Substitutions in a minibinder against a Stenotrophomonas LprI-like protein

The target is a lysozyme inhibitor LprI-like N-terminal domain-containing protein from Stenotrophomonas, and its sequence here may cover just one domain: MLNRMLGLATVAVLAFTAGHAGAASGLSTTFDACTGKAQGAIEQAACLSSEAERQDRRLNQAYKQLQGRLDSAGKARLVAAQRSWLQWRESEGALEAALYDSQPVDNLQQARNDAERLRVRADQLEAYLRLVG

The starting design is a 63-residue minibinder: MDEVIEFFESEPPDSEFYRKFRKKVDFYYRVFKKNGGTPKEFEQLKREMSRLVKELRKERKKR

A model of the two together, with the target as the first chain:
């Protein structure tokens, strides 16, 4: 009968999975609050634009800090890796543009995906910073 | 809207603020067109453009 108190166990699972779901989306709680108040596609676009800028700042800050910790050979490898990542980002965006061309909300989904790419890369660079201490 | 026009006319075309303004407004305009360009969405576009100008002016003052 205590197992039929699924509310508590379900709440614990939902709280755990809610954290997991938020981590899976990965975008900031500021973005979530912004879209929660958005009253249409234009305001959603503004939310995504602000989030992409936020993630871009994270990425650039981590990149600059990482450059400051590396010797000349390490800096060269970092520059090359970042250039390859930027080329991949551009190609992926072009692929998505072709896939989403006729969708009613294709511009918003593409912008969300690009913000997520920035977030993932920023996380990677921050992790690298922790490695070099 | 007057605020947006003033910014557009006064900001040097090669400044980072002008480039950021153009990039975001172009994105908002694409979304606006995709959603049918209704009067309601046009009002939203105007509001977001005005908000963007205020944000860029605030960012400039910090520098």
């Amino acid at each position: 009968m205590l197992n039929r108190m699924l509310g508590l166990a379900t709440v614990a699972v939902l709280a755990f999975t809610a954290g997991h779901a938020g981590a899976a989306s990965g975008l900031s709680t500021t973005f979530d609050a912004c879209t929660g108040k958005a009253q249409g596609a234009i305001e959603q676009a503004a939310c995504l634009s602000s989030e992409a800028e936020r993630q871009d700042r994270r990425l650039n800050q981590a990149y600059k800090q990482l450059q400051g910790r590396l010797d000349s050979a390490g800096k060269a490898r970092l520059v090359a890796a970042q250039r390859s990542w930027l080329q991949w980002r551009e190609s992926e965006g072009a692929l998505e543009a072709a896939l989403y061309d006729s969708q009613p909300v294709d511009n918003l989904q593409q912008a969300r995906n690009d913000a997520e790419r920035l977030r993932v890369r920023a996380d990677q660079l921050e992790a690298y910073l922790r490695l070099v201490g | 809207m007057d605020e947006v026009i003033e910014f557009f006319e006064s900001e040097p075309p090669d400044s980072e603020f002008y480039r950021k303004f153009r990039k975001k407004v172009d994105f908002y305009y694409r979304v606006f067109k995709k959603n049918g360009g209704t009067p309601k969405e046009f009002e939203q576009l105007k509001r977001e453009m005005s908000r963007l100008v205020k944000e860029l002016r605030k960012e400039r003052k910090k520098r």

The site combines a nonpolar patch, formed by target A41, I42, A45, A46, L108 and A111, with the acidic target residues E43 and E53. From the binder's second helix, F27, Y28 and V31 cover the patch, while K20 and K24 form salt bridges with target E53. From its third helix, Q44 and E48 lie against target I42. Binder Q44 also hydrogen-bonds to the backbone of target Q39, and binder E48 sits beside target E43.

All binding outcomes here come from scoring the interfaces of predicted structures, with nothing measured. Each mutant is compared with the parent sequence, the best design up to that point.

1. V31H greatly decreases predicted affinity. In the parent sequence, this second-helix valine nestles among target A41, I42, A45 and L108, whereas the mutant cannot be placed reliably on the target. A larger, polar ring is probably a poor match for such nonpolar surroundings.

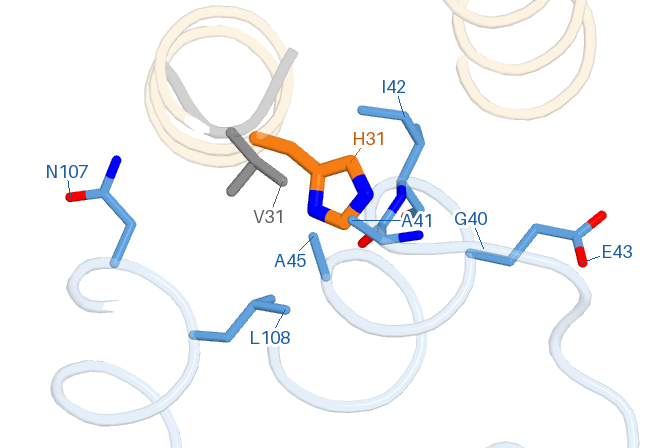
V31H laid onto the parent's pose near target A41, I42, A45 and L108, with the old side chain gray, the new one orange and target residues blue. Here and below, any dashes link polar atoms that lie close in one sampled model; a bond that most other predictions lack is treated as absent in the text.

2. N35M scores below the parent sequence. The asparagine, on the second helix, only grazes target A41. Methionine offers more nonpolar surface, but the mutant's pose is uncertain, and that faint original contact does not explain the loss.

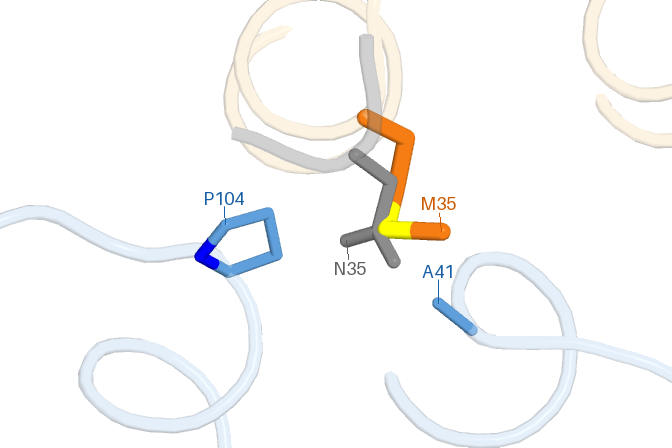
N35M with target A41 and P104.

3. V31I, F32W and L45N together are predicted to destabilize the complex greatly. Binder V31 sits in the nonpolar patch, while F32 and L45 just brush target I42. No dependable pose emerges for the mutant. Extra bulk at positions 31 and 32 may crowd the interface, and asparagine at 45 may weaken packing between the binder's helices, but these effects cannot be separated.

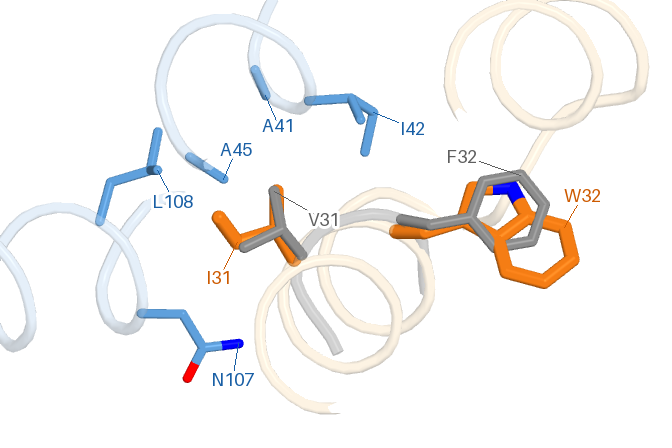
V31I and F32W laid onto the parent's pose near target A41, I42, A45 and L108.

4. Q44Y is predicted to be harmful. The binder's glutamine rests on target I42 and hydrogen-bonds to the backbone of target Q39. With tyrosine, the binder's placement becomes uncertain. A rigid ring may be unable to follow the target backbone as a slim, flexible amide can.

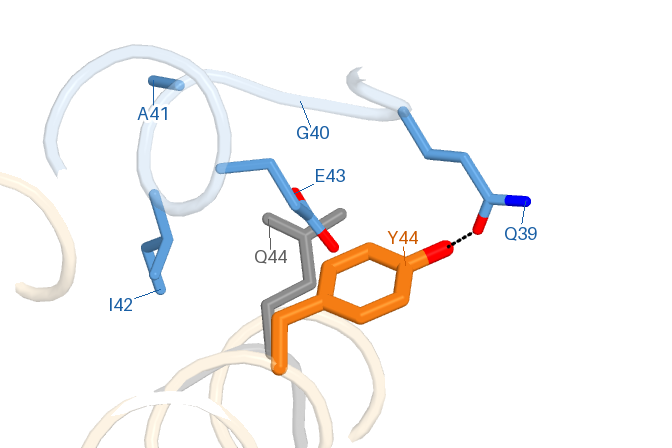
Q44Y beside target Q39, G40, I42 and E43.

5. K20R greatly increases predicted affinity. Arginine keeps the salt bridge to target E53, despite lying near the positive target R57. Binder K24 gains packing against target E53, and binder K34 against target P104, while binder V31 loses target L108 and binder Q44 loses its bond to target Q39. Arginine's longer reach and broad guanidinium group plausibly engage the carboxylate better. K20R is carried forward in the parent sequence.

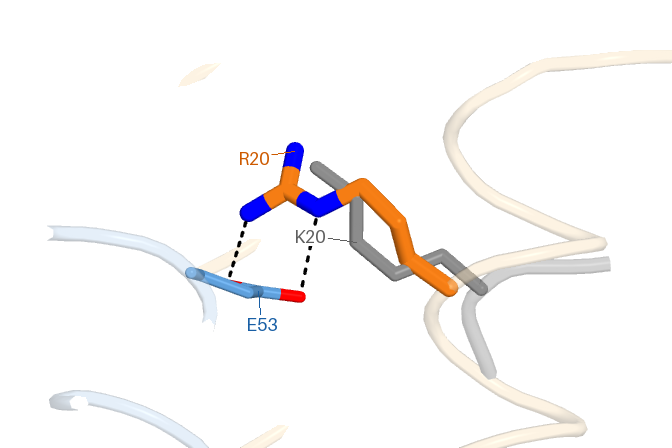
K20R with target E53.

6. R20Q, Y28E and L45F together score far below the parent sequence. They replace the arginine paired with target E53, the tyrosine covering target A45 and A46, and a leucine at the fringe of target I42. The mutant has no trustworthy pose. Losing a salt bridge and putting an acid over alanines are both plausible costs, though neither is isolated here.

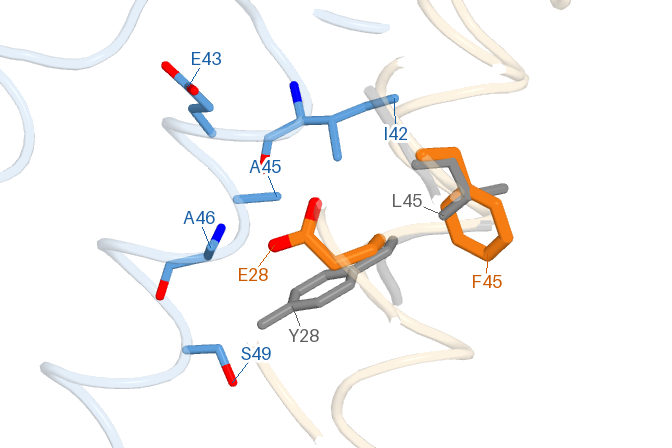
Y28E and L45F laid onto the parent's pose near target I42, E43, A45 and A46.

7. R20N sharply decreases predicted affinity. The salt bridge to target E53 disappears, and asparagine finds no lasting contact in its place. This single substitution suggests that position 20 depends on reach, positive charge or both.

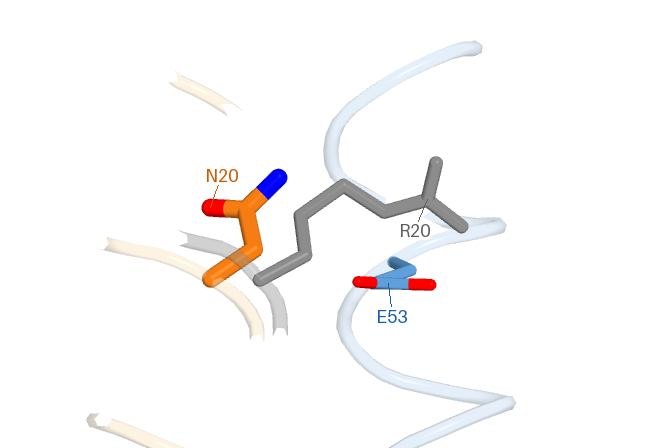
R20N with target E53.

8. M49L is predicted to destabilize the complex. Neither side chain at this third-helix position touches the target consistently. Binder K23 now approaches target R89, which may add repulsion, but no direct contact accounts for the result.

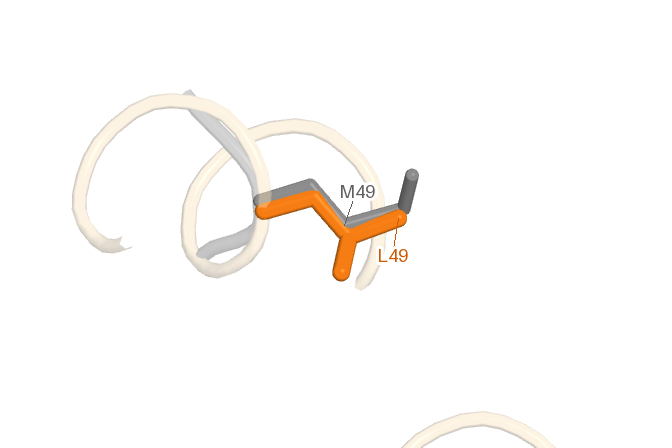
M49L, with no target residue close enough to be drawn.

9. E41Y lowers predicted affinity. The third-helix glutamate only skims target I42, and tyrosine makes no persistent contact. The binder shifts on the target, and its K34 leaves target P104, so the cost may lie in that repositioning.

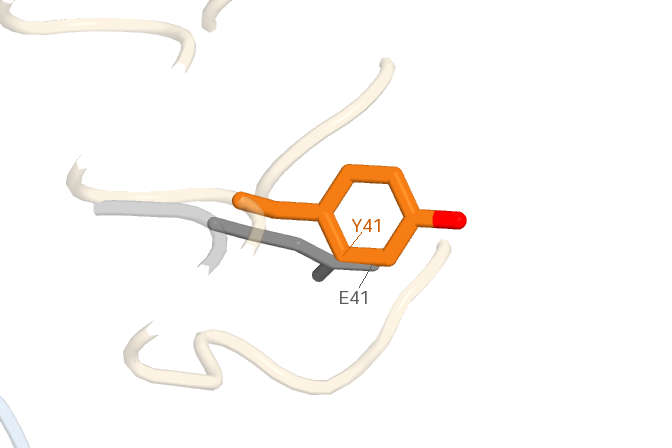
E41Y, with the old binder laid onto the new pose and no target residue near enough to show.

10. K34R, L45M and R51H in combination are predicted to be harmful. Arginine at 34 keeps the contact with target P104, adds one with D106 and hydrogen-bonds to the V105 backbone in the same loop. Binder V31 also regains target L108. Position 45 still only brushes target I42, and position 51 has no steady partner before or after. The added contacts do not explain the decline, and no one substitution can be blamed.

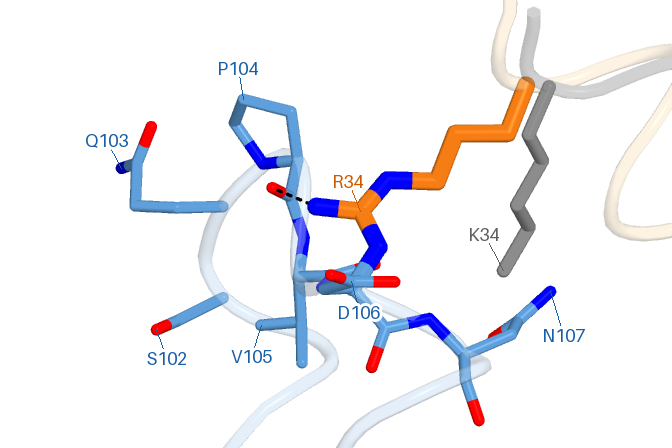
K34R beside the target loop containing P104, V105 and D106.

11. F32L scores below the parent sequence. Both side chains lie against target I42, but in the mutant binder E48 loses its own contact with that residue and binder K23 nears target R89. Binder Q44 recovers its bond to the target Q39 backbone. The larger phenylalanine may better support the packing around target I42.

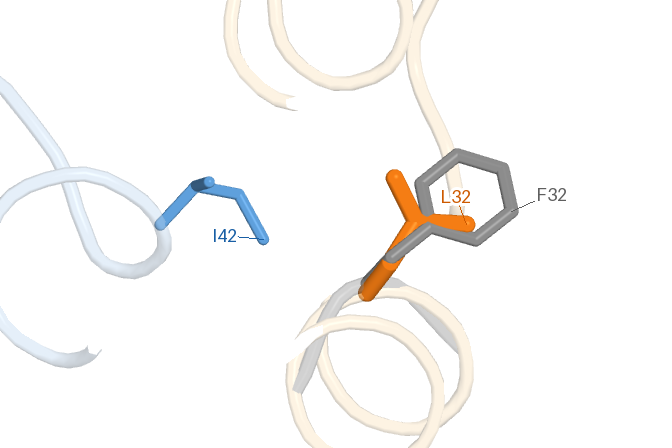
F32L with target I42.

12. K24L is predicted to be very harmful. Lysine lies along target S49 and E53 and forms a salt bridge with the latter, whereas the leucine mutant cannot be positioned with confidence. A purely nonpolar side chain offers these polar groups neither a charge nor a hydrogen bond, which is the likely cost.

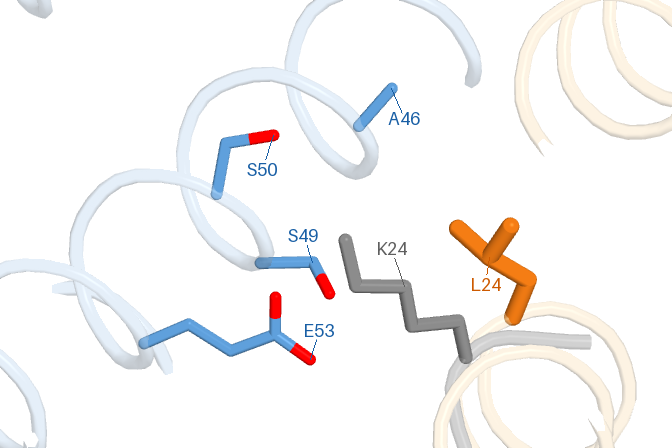
K24L laid onto the parent's pose near target A46, S49, S50 and E53.

13. E48V is predicted to stabilize the complex. The glutamate touches target I42 and E43, bringing like charges together. Valine keeps both contacts without the charge and adds target A46. Binder Q44 gains packing with target G40 and a bond to the target I42 backbone, and binder Y28 replaces K24 against target S49. Less repulsion and a better nonpolar fit probably both contribute. E48V joins K20R in the parent sequence.

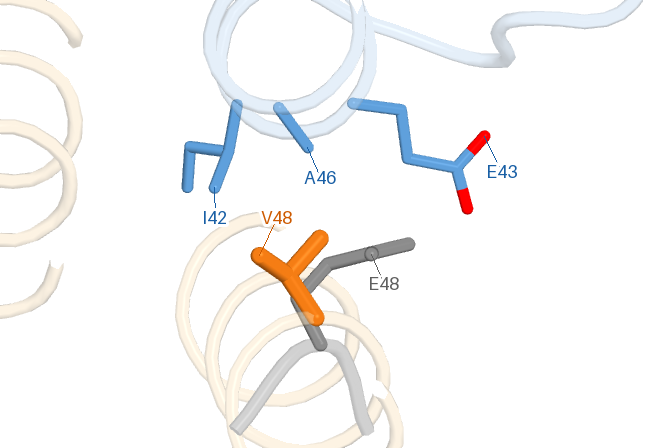
E48V with target I42, E43 and A46.

14. R20Y decreases predicted affinity. Tyrosine still reaches target E53, resting against it and donating a hydrogen bond, but the salt bridge is gone. Gains between binder K24 and target S49, and between binder R47 and target Q39, do not make up for it. Reach alone seems insufficient at position 20, where charge appears to matter too.

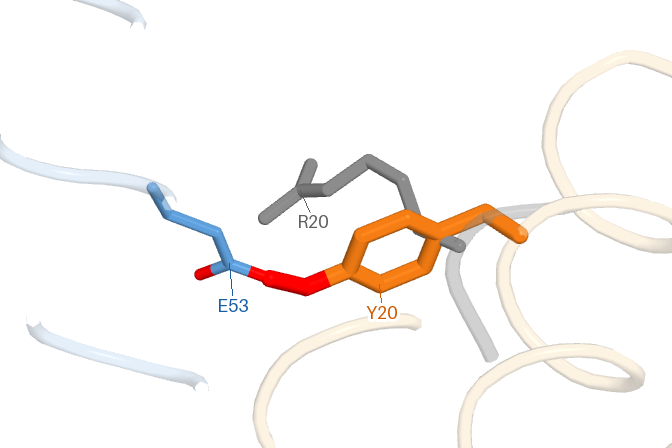
R20Y with target E53.

15. V48A scores below the parent sequence. Where valine fits against target I42, E43 and A46, alanine hardly reaches I42 and A46. Binder Q44 also loses its hold on target E43, and binder Y28 leaves target S49. Since alanine is also uncharged, valine's advantage probably comes from filling the space.

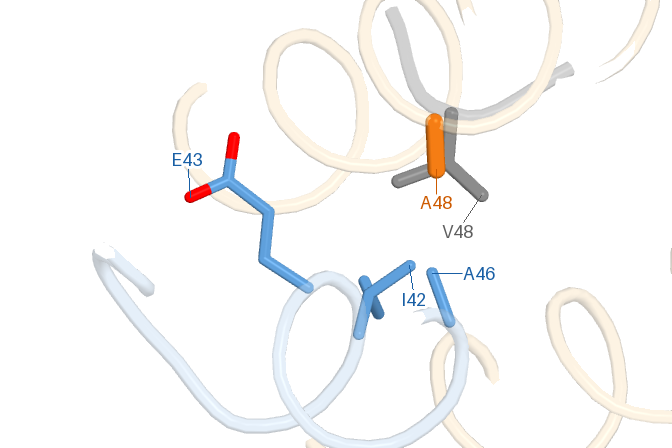
V48A with target I42, E43 and A46.

16. With K24Y, R30L and Q44W, predicted affinity decreases greatly. In the parent sequence, K24 pairs with target E53 and R30 grazes target N107. Binder Q44 lies against target G40, I42 and E43, bonding to the backbone of the last two. The mutant's pose is unreliable. The lost positive charges and the bulky tryptophan are both suspects, the latter in keeping with Q44Y.

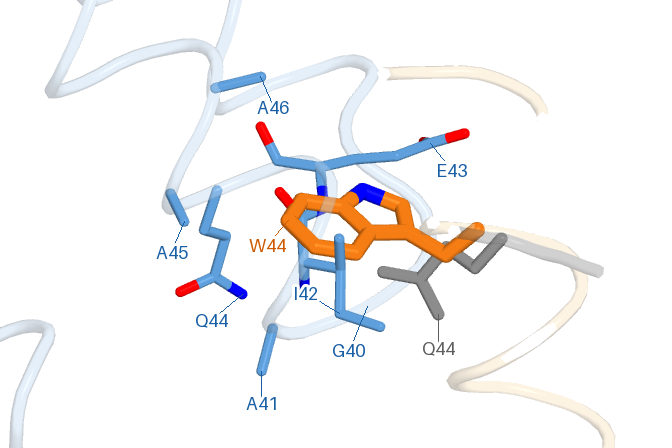
Binder Q44W laid onto the parent's pose near target G40, I42 and E43.

17. K24H, F27L and E41D together are predicted to be helpful. Histidine trades the lysine's salt bridge for hydrogen bonds to target S49 and E53, and sits against both. Leucine keeps the phenylalanine's contacts with target A45 and A111 and adds S49, while the shorter acid at 41 draws back from target I42. Binder V31 and N35 gain target D106 and V105, respectively, although binder Y28 loses target A45 and S49 and binder L45 loses target I42. Unlike leucine at 24, histidine preserves polar pairing, and the smaller residue at 27 may let the helix settle differently. The credit cannot be divided, and all three substitutions enter the parent sequence.

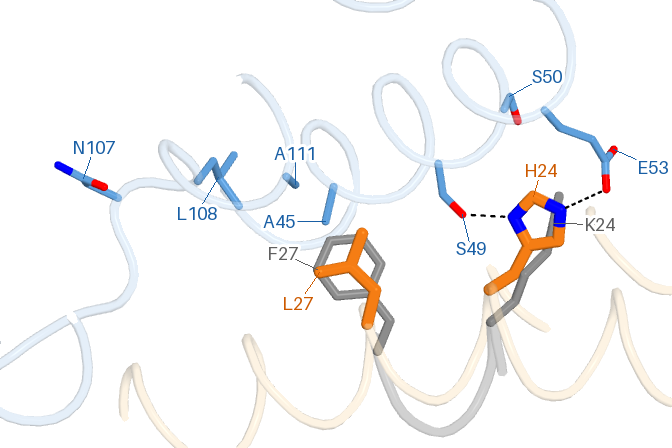
F27L and K24H with target A45, S49, E53 and A111.

18. R19E is predicted to destabilize the complex. Neither residue at this second-helix position holds a contact with the target. Elsewhere, target D106 loses its salt bridge with binder R30 and its packing with binder V31. In exchange, binder E59 pairs with target R57, binder Y28 and V31 gain target A45, and binder K23 moves away from target R89. These mixed changes give no clear cause, though a more negative binder may suit this acidic site less well.

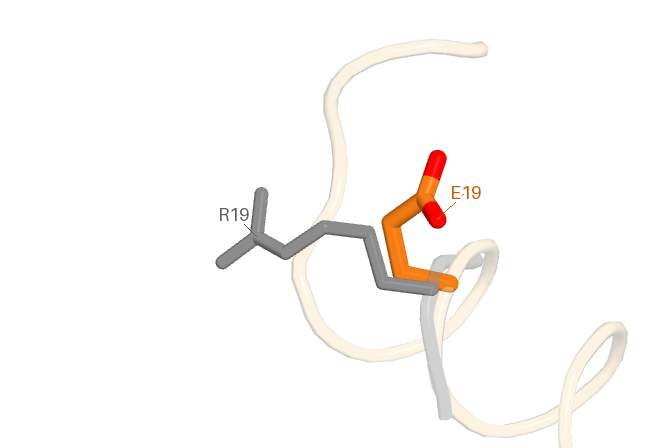
R19E, with no target residue close enough to be drawn.

The best design overall is mutant 17, which carries K20R, K24H, F27L, E41D and E48V. It scores far above the starting design, and its interface is predicted with confidence.

Its sequence is: MDEVIEFFESEPPDSEFYRRFRKHVDLYYRVFKKNGGTPKDFEQLKRVMSRLVKELRKERKKR

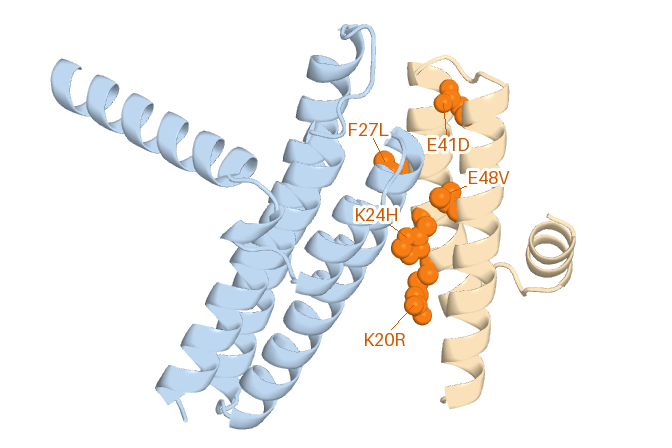
The whole final complex, with the target pale blue, the binder pale orange and the side chains that differ from the start as orange spheres.

The predictions favor a binder that covers the target's nonpolar patch and offers polar partners to the acids around it. At target E53, they favor arginine at binder position 20 over lysine, tyrosine or asparagine. Position 24 appears to need a hydrogen-bond donor, either lysine or, alongside L27 and D41, histidine. Binder L27, Y28, V31, F32 and V48 carry the nonpolar packing. Single substitutions support valine over histidine at 31, phenylalanine over leucine at 32, and valine over both glutamate and alanine at 48.

At the edges, the predictions favor glutamine at binder position 44, which bonds to the backbone of target I42 and E43. In the final model, binder R30 and R47 pair with target D106 and E43, respectively, and binder K34 and N35 engage the target stretch from D101 to D106. Of those four binder residues, only N35 is tested alone.

The predictions argue against an acid facing target E43, a neutral residue at position 20, a purely nonpolar one at 24, and rings at 31 or 44. They also favor keeping binder R19 and M49, where substitutions lower predicted affinity even without steady contact with the target.